The target is DUF3783 domain-containing protein from Spirochaetaceae, and the binder is a 94-residue minibinder.

Target sequence: MSTTNEQKYLENKVVIMNGFTHEEIHRVMRAVKQEFEAPRDLIFAMTTEQSLEMKLKDLIVDMSEDHEYLRKNPPKIKSAP

Starting binder sequence: SKEERREIWYRVETEVLNLVKELNKEEEEEEEEEKVDIEDVEDHLELMMNSGGEENFEEFGFSLEELKSEEGLKEFVKKIVKFIRKIIRRSRRQ

Here is the predicted structure of the unmutated complex.
Amino acid sequence: MSTTNEQKYLENKVVIMNGFTHEEIHRVMRAVKQEFEAPRDLIFAMTTEQSLEMKLKDLIVDMSEDHEYLRKNPPKIKSAP
Amino acid sequence: SKEERREIWYRVETEVLNLVKELNKEEEEEEEEEKVDIEDVEDHLELMMNSGGEENFEEFGFSLEELKSEEGLKEFVKKIVKFIRKIIRRSRRQ
């Protein structure tokens, strides 16, 4: 049985990329984000040796937790006039 | 721990974005290559965080402990900025 937070996380829009070069990933992210009104809601990730051994459900939950943390803790950038 | 990793990434993200802004300003004054878009840099930082925790630190030659010091963090930030800017600029060429 999924928990309440897990159910919310499994509704996230996740794009997992394997076998792309970094330059290709840049183009993929840019192209996909252009198709959405709220592109910051998309979660992009590359596969790793560790993530390839995980269940997809568990991986999506892990990425969703990190994504939520960043949204709640945005970076404080110096303001420029 | 996951908390320590997240705190380090928060600091890294902040410092990377600030450094890129400074570099963009300097490049404009020197009439060098086009500035790197801040949103693209943000996308790559989030990609790196989502694509593994300590694996990214180790890939650039840093331990979690090294990144807790200001000196270690600054060196990691410089390497990340160089890496991301290189990717973005090469992607413009094909």

All the structures and binding effects described here are computed predictions, not laboratory measurements.

## Variant 1: residues 47, 56 and 92

The first variant carries p.Leu47Phe/p.Asn56Gln/p.Arg92Asn. Computed binding goes up against the starting design, so all three mutations carry forward into the new incumbent. Leu47, on binder helix 2, already packs against target Ile25, Met29, Phe44, Ala45 and Met46; Phe47 keeps these contacts and adds Met17. The larger hydrophobic side chain probably helps by covering more of this greasy patch. On helix 5, Asn92 gains a hydrogen bond to target Arg30, where Arg92 had no steady contact. Gln56 adds only light touches to His22 and Met46. The three changes came together, so their shares are unknown.

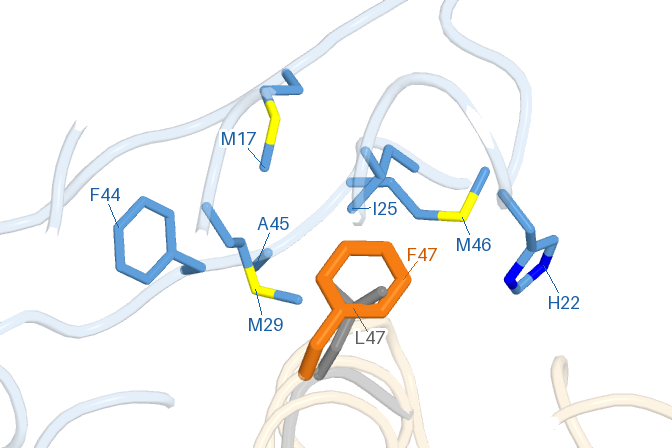
Close-up of p.Leu47Phe, with the old side chain in gray, the new one in orange and target residues including Met17, Ile25, Met29 and Phe44 in blue. Throughout, dashed lines are the polar contacts of just the one model drawn; the description keeps to bonds found in a majority of the models.

## Variant 2: residues 50, 55 and 87

Next comes p.Asn50Leu/p.Glu55Gln/p.Ile87Asn. The model sees essentially no change in binding, and the incumbent stays. On helix 2, Asn50 hydrogen-bonds to the backbone of target Phe44; Leu50 gives that up and packs on Asp66, His67 and Leu70 instead. Gln55 keeps its hydrogen bond to Thr48 but loses those to the backbone of Glu49 and Gln50. Asn87 trades packing on His26 for contacts with Glu23, including a hydrogen bond to its backbone. Gains and losses may simply offset each other.

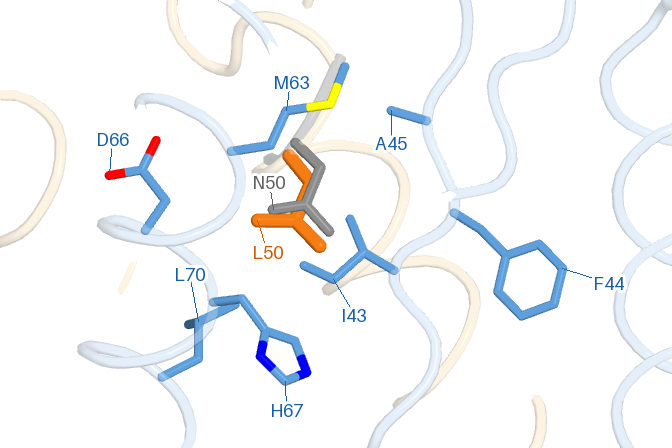
Close-up of p.Asn50Leu near target residues Phe44, Asp66, His67 and Leu70.

## Variant 3: residues 40, 43 and 47

This variant combines p.Asp40Gly/p.Asp43Glu/p.Phe47Tyr, all on helix 2. It is less likely to bind than the incumbent, by the model, and is set aside. Gly40 has no side chain to keep Asp40's salt bridge with target Arg30. Glu43 holds its salt bridge with Lys33 but loses the one with Arg40. Tyr47 gains a hydrogen bond to His22, yet no longer packs on Met17, Ala45 or Met46. A polar hydroxyl may suit that hydrophobic patch poorly, though the lost charge pairs could matter as much.

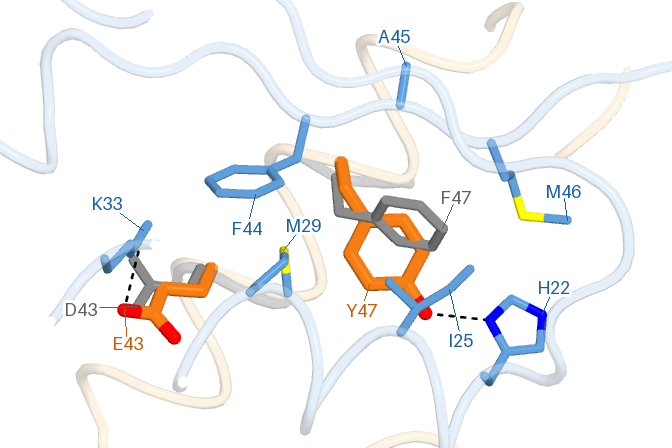
Close-up of p.Phe47Tyr and p.Asp43Glu, with target residues including His22, Met29, Lys33 and Phe44.

## Variant 4: residues 10, 13 and 91

Here the mutations are p.Tyr10Val/p.Glu13Arg/p.Ser91Ile. Computed binding goes up, and the trio joins the incumbent. On helix 1, Val10 drops Tyr10's contact with target Pro75 but packs on Tyr69 and Asn73. Glu13 only packs on Pro75, whereas Arg13 also reaches Leu70 and Pro74 and hydrogen-bonds to the backbone of Leu70 and Asn73. On helix 5, Ile91 extends Ser91's packing on His26 to Glu23 and Arg27. Longer or bulkier side chains at 13 and 91 plausibly account for the wider contact, but no single mutation can claim the gain.

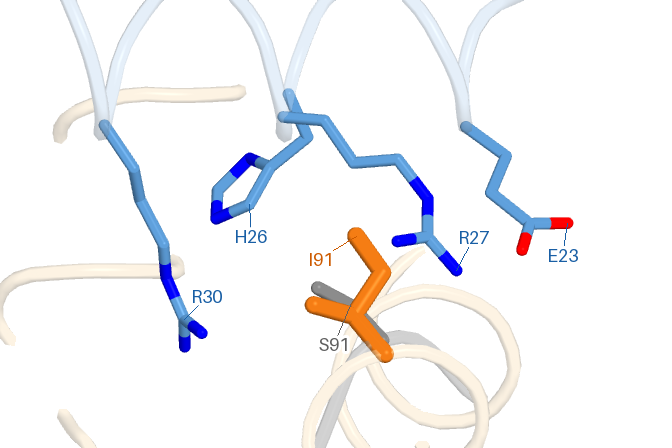
Close-up of p.Ser91Ile beside target residues Glu23, His26, Arg27 and Arg30.

## Variant 5: residues 48, 53 and 91

The set is p.Met48Phe/p.Gly53Pro/p.Ile91Ala. Predicted binding holds about level, so the incumbent is unchanged. Phe48 packs on target His22 just as Met48 does. Pro53, at helix 3, merely grazes Asp66. Ala91 is smaller than Ile91 and keeps only His26, losing Glu23 and Arg27. That this costs so little overall suggests that the extra reach of Ile91 is not essential, unless a partner mutation compensates.

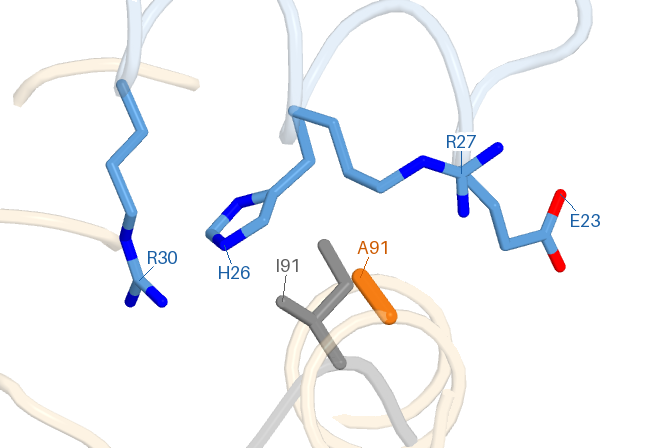
Close-up of p.Ile91Ala near target residues Glu23, His26, Arg27 and Arg30.

## Variant 6: residues 39, 42 and 48

Now p.Met48Phe returns in new company: p.Glu39Leu/p.Glu42Leu/p.Met48Phe. This design is more likely to bind than the incumbent, by the model, and replaces it with all three mutations kept. Leu42 loses Glu42's salt bridge with target Arg40 but still packs on that residue. Leu39 touches Arg40 as lightly as Glu39 did, and Phe48 again packs on His22. The contacts don't clearly explain the gain. The lost salt bridge may be cheap because binder Asp43 and Glu46 still pair with Arg40.

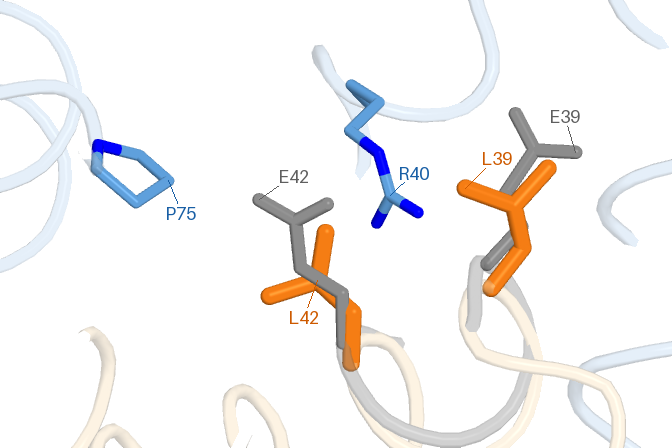
Close-up of p.Glu42Leu and p.Glu39Leu, with target residues Arg40 and Pro75.

## Variant 7: residues 23, 50 and 91

This one tests p.Leu23Glu/p.Asn50Gly/p.Ile91Ala. Computed binding goes down, and the incumbent stands. Gly50 lacks the side chain that lets Asn50 pack on target Ile43 and hydrogen-bond to the backbone of Phe44, which may contribute to the drop. Ala91 again keeps only His26. Residue 23 has no steady target contact before or after, so any effect of Glu23 in the binder would have to be indirect.

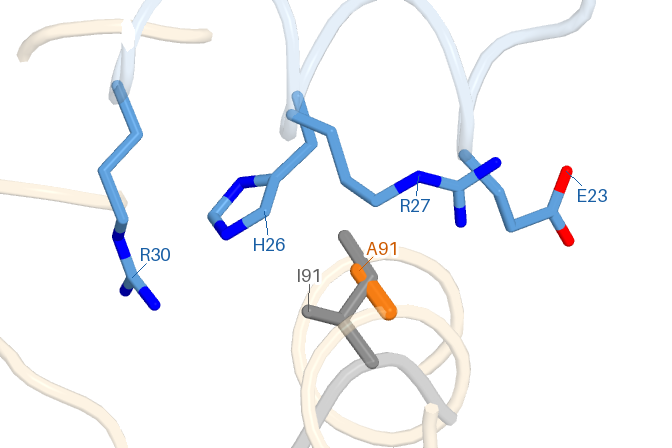
Close-up of p.Ile91Ala near target residues Glu23, His26, Arg27 and Arg30.

## Variant 8: residues 39, 49 and 50

The mutations are p.Leu39Glu/p.Met49Val/p.Asn50Gly. There is no real shift in predicted binding, and nothing carries forward. Glu39 forms a salt bridge with target Arg40, which Leu39 only brushes. Val49 keeps Met49's packing on Leu70. Gly50 once more loses the hydrogen bond to the backbone of Phe44, so that bond looks dispensable in at least this setting; the new charge pair may offset its loss.

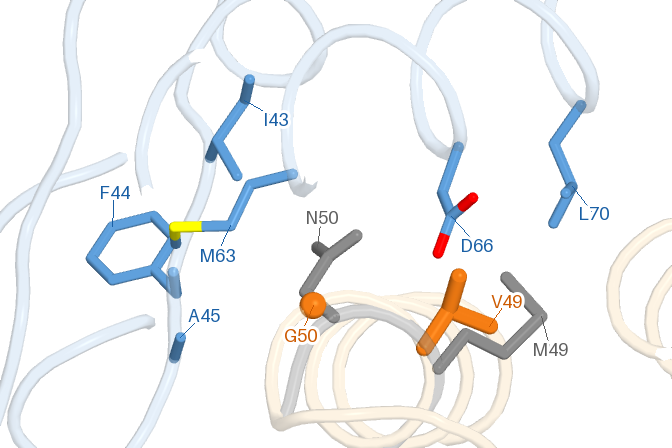
Close-up of p.Asn50Gly and p.Met49Val, with target residues including Ile43, Phe44, Met63 and Leu70.

## Variant 9: residues 37, 39 and 50

Two of those mutations reappear, now with a proline: p.Asp37Pro/p.Leu39Glu/p.Asn50Gly. By the model it is less likely to bind, and the incumbent remains. Glu39 touches Arg40 only lightly this time, without the salt bridge, and Gly50 behaves as before. Position 37, in the loop before helix 2, has no steady target contact with either residue. Since proline is rigid, it may disturb the binder's own shape, but the contacts can't confirm that.

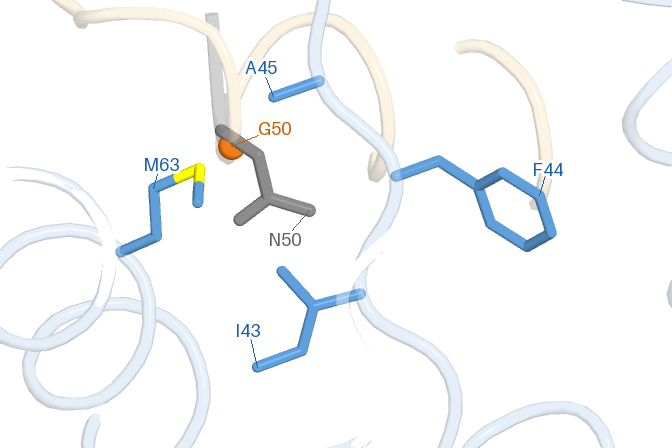
Close-up of p.Asn50Gly near target residues Ile43, Phe44, Ala45 and Met63.

## Variant 10: residues 7, 51 and 88

This variant brings p.Glu7Ser/p.Ser51Asp/p.Ile88Thr. Computed binding falls sharply, and the mutations are dropped. In the incumbent, Glu7 lightly touches target Tyr69, Ser51 hydrogen-bonds to the backbone of Met46, and Ile88 packs on His26. The model can't place the variant reliably on the target, so there are no new contacts to compare. Adding a charge at 51 and a polar group at 88 may both hurt, but the trial can't separate them.

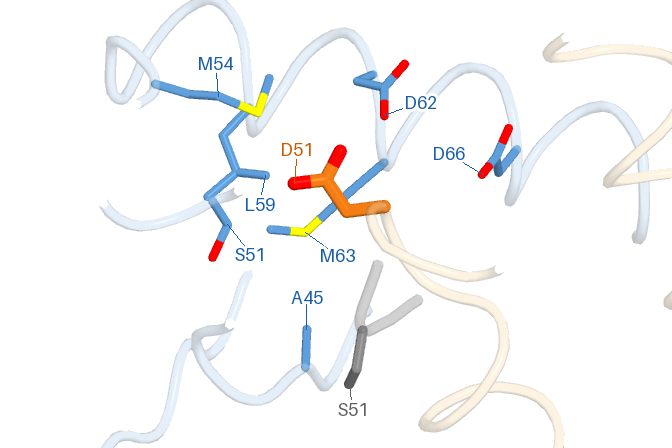
Close-up of p.Ser51Asp laid onto the earlier design's pose, with target residues including Ala45, Asp62, Met63 and Asp66.

## Variant 11: residues 6, 47 and 83

Here come p.Arg6Leu/p.Phe47Leu/p.Phe83Ile. Predicted binding weakens, leaving the incumbent in place. On helix 1, Arg6 forms salt bridges with target Glu65 and Asp66; uncharged Leu6 can only pack, on Asp66 and Tyr69. Leu47 loses Met17 but keeps the rest of the patch, and Ile83 no longer reaches His22. The lost charge pairing is a likely contributor, though not an isolated one.

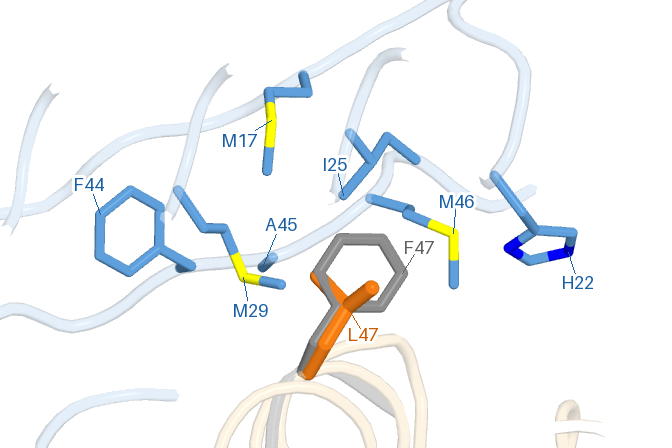
Close-up of p.Phe47Leu, with target residues including Met17, Ile25, Met29 and Phe44.

## Variant 12: residues 39, 40 and 92

The combination is p.Leu39Thr/p.Asp40Thr/p.Asn92Ser. The design is less likely to bind, by the model, and is not kept. Asp40 and Asn92 both engage target Arg30, one by a salt bridge and the other by a hydrogen bond. Thr40 and Ser92 lose both links, and Thr40 barely meets His26. Thr39 changes little at Arg40. Leaving Arg30 without its partners probably carries a cost.

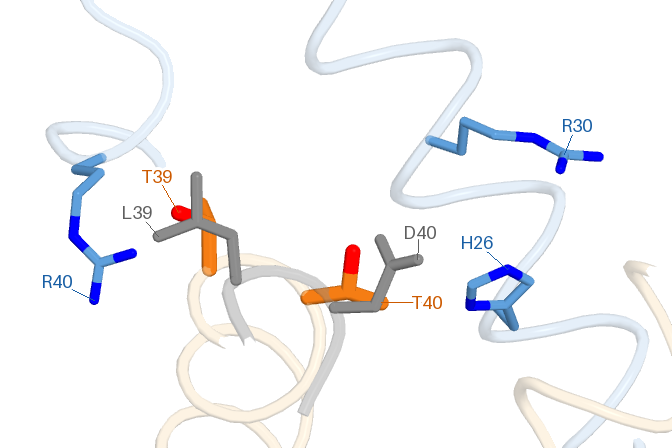
Close-up of p.Asp40Thr and p.Leu39Thr near target residues His26, Arg30 and Arg40.

## Variant 13: residues 3, 57 and 87

Next is p.Glu3Lys/p.Phe57Ile/p.Ile87Thr. Computed binding goes down, and the incumbent holds. Thr87 packs on target His26 rather than on His22 and Glu23, as Ile87 does. Positions 3 and 57 have no steady target contact in either design. The smaller, more polar Thr87 may be part of the loss, but the contacts leave much of it unexplained.

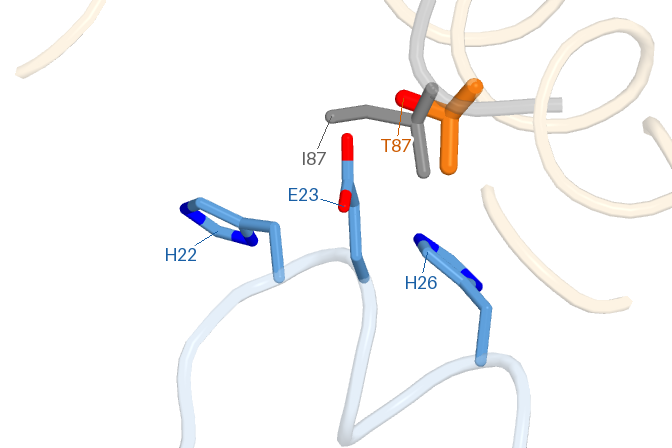
Close-up of p.Ile87Thr beside target residues His22, Glu23 and His26.

## Variant 14: residues 13, 47 and 91

This set is p.Arg13Met/p.Phe47Leu/p.Ile91Ser. The model rates it about even with the incumbent, which stays. Met13 still packs on target Leu70 and Pro75 but loses Arg13's hydrogen bonds to the backbone of Leu70 and Asn73. Leu47 again gives up only Met17. Ser91 drops Arg27 and gains a hydrogen bond to the backbone of Glu23. All three positions evidently tolerate some substitution, perhaps because much of the packing survives.

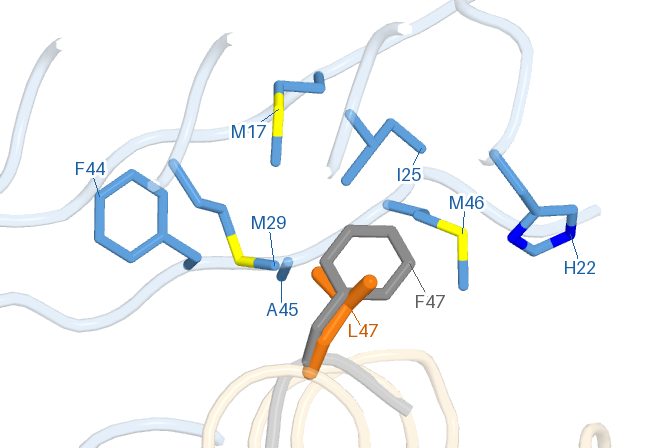
Close-up of p.Phe47Leu, with target residues including Met17, Ile25, Met29 and Phe44.

## Variant 15: residues 40, 44 and 94

The mutations are p.Asp40Leu/p.His44Leu/p.Gln94Trp. Predicted binding drops by a large margin, and none is retained. His44, on helix 2, hydrogen-bonds to target His22 and His26 and packs on both, as well as on Ile25 and Met29. Leu44 has no steady contact at all. Leu40 loses the salt bridge with Arg30, while Trp94 swaps a hydrogen bond to Arg27 for packing. Leucine can't replace the polar contacts of His44 or Asp40, a plausible reason for the fall.

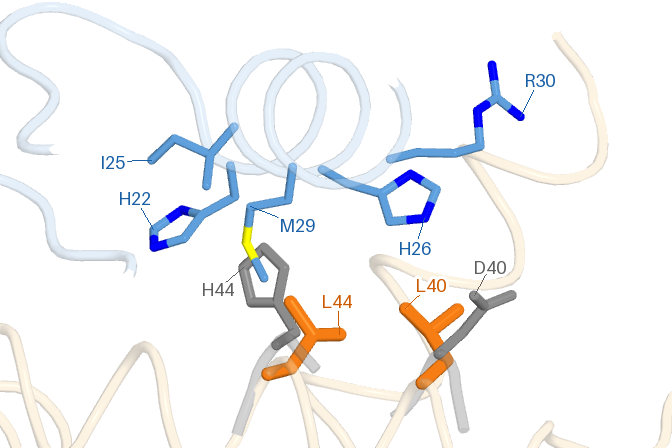
Close-up of p.His44Leu and p.Asp40Leu, with target residues His22, Ile25, His26, Met29 and Arg30.

## Variant 16: residues 17, 21 and 48

The last variant has p.Leu17Ala/p.Lys21Phe/p.Phe48Ser. It is far less likely to bind, by the model, so the incumbent survives. Leu17 packs on target Pro75 and Ile77, but the much smaller Ala17 only grazes Ile77. Phe21 loses even Lys21's light touch on Ile77, and Ser48 no longer meets His22. Lost hydrophobic contact at both 17 and 48 probably contributes.

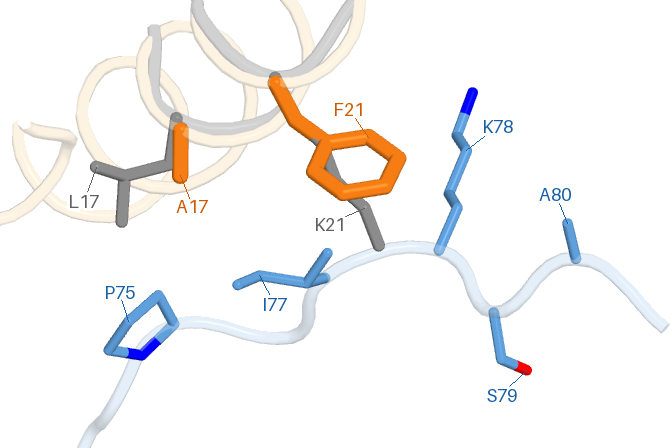
Close-up of p.Leu17Ala and p.Lys21Phe near target residues Pro75, Ile77 and Lys78.

## The final design

The best design overall is variant 6, which the model expects to bind far better than the starting design.

Final binder sequence: SKEERREIWVRVRTEVLNLVKELNKEEEEEEEEEKVDILDVLDHLEFFMNSGGEEQFEEFGFSLEELKSEEGLKEFVKKIVKFIRKIIRRINRQ

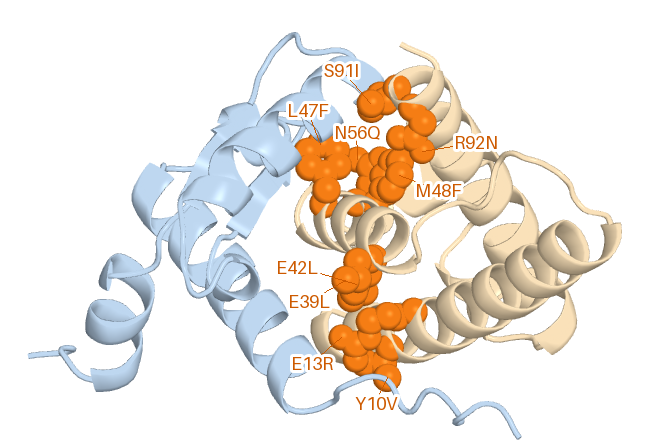
The whole final complex, with the target in pale blue, the binder in pale orange and the side chains that differ from the start as orange spheres.

## What this target wants from a binder

The predictions favor a hydrophobic side chain at binder position 47, against target Ile25, Met29 and Phe44. Phe is in the best design, Leu comes close in one variant, and Tyr appears only in a weaker one. Leu17 against Pro75 and Ile77, Ile88 against His26, and Met or Phe at 48 against His22 also look worth keeping.

Charge should match the target's. Arg6 faces acidic Glu65 and Asp66, while Asp40 and Asp43 face basic Arg30, Lys33 and Arg40. Every replacement of Asp40 sits in a weaker variant, always with other mutations. His44 is best left alone, since Leu there loses every contact.

Positions 13, 50 and 91 are more forgiving: each has a substitution in a variant that holds level. The predictions advise against small or polar replacements at 17, 48 and 88, a charge at 51 and proline at 37, though each of these warnings comes from a combined variant and remains tentative.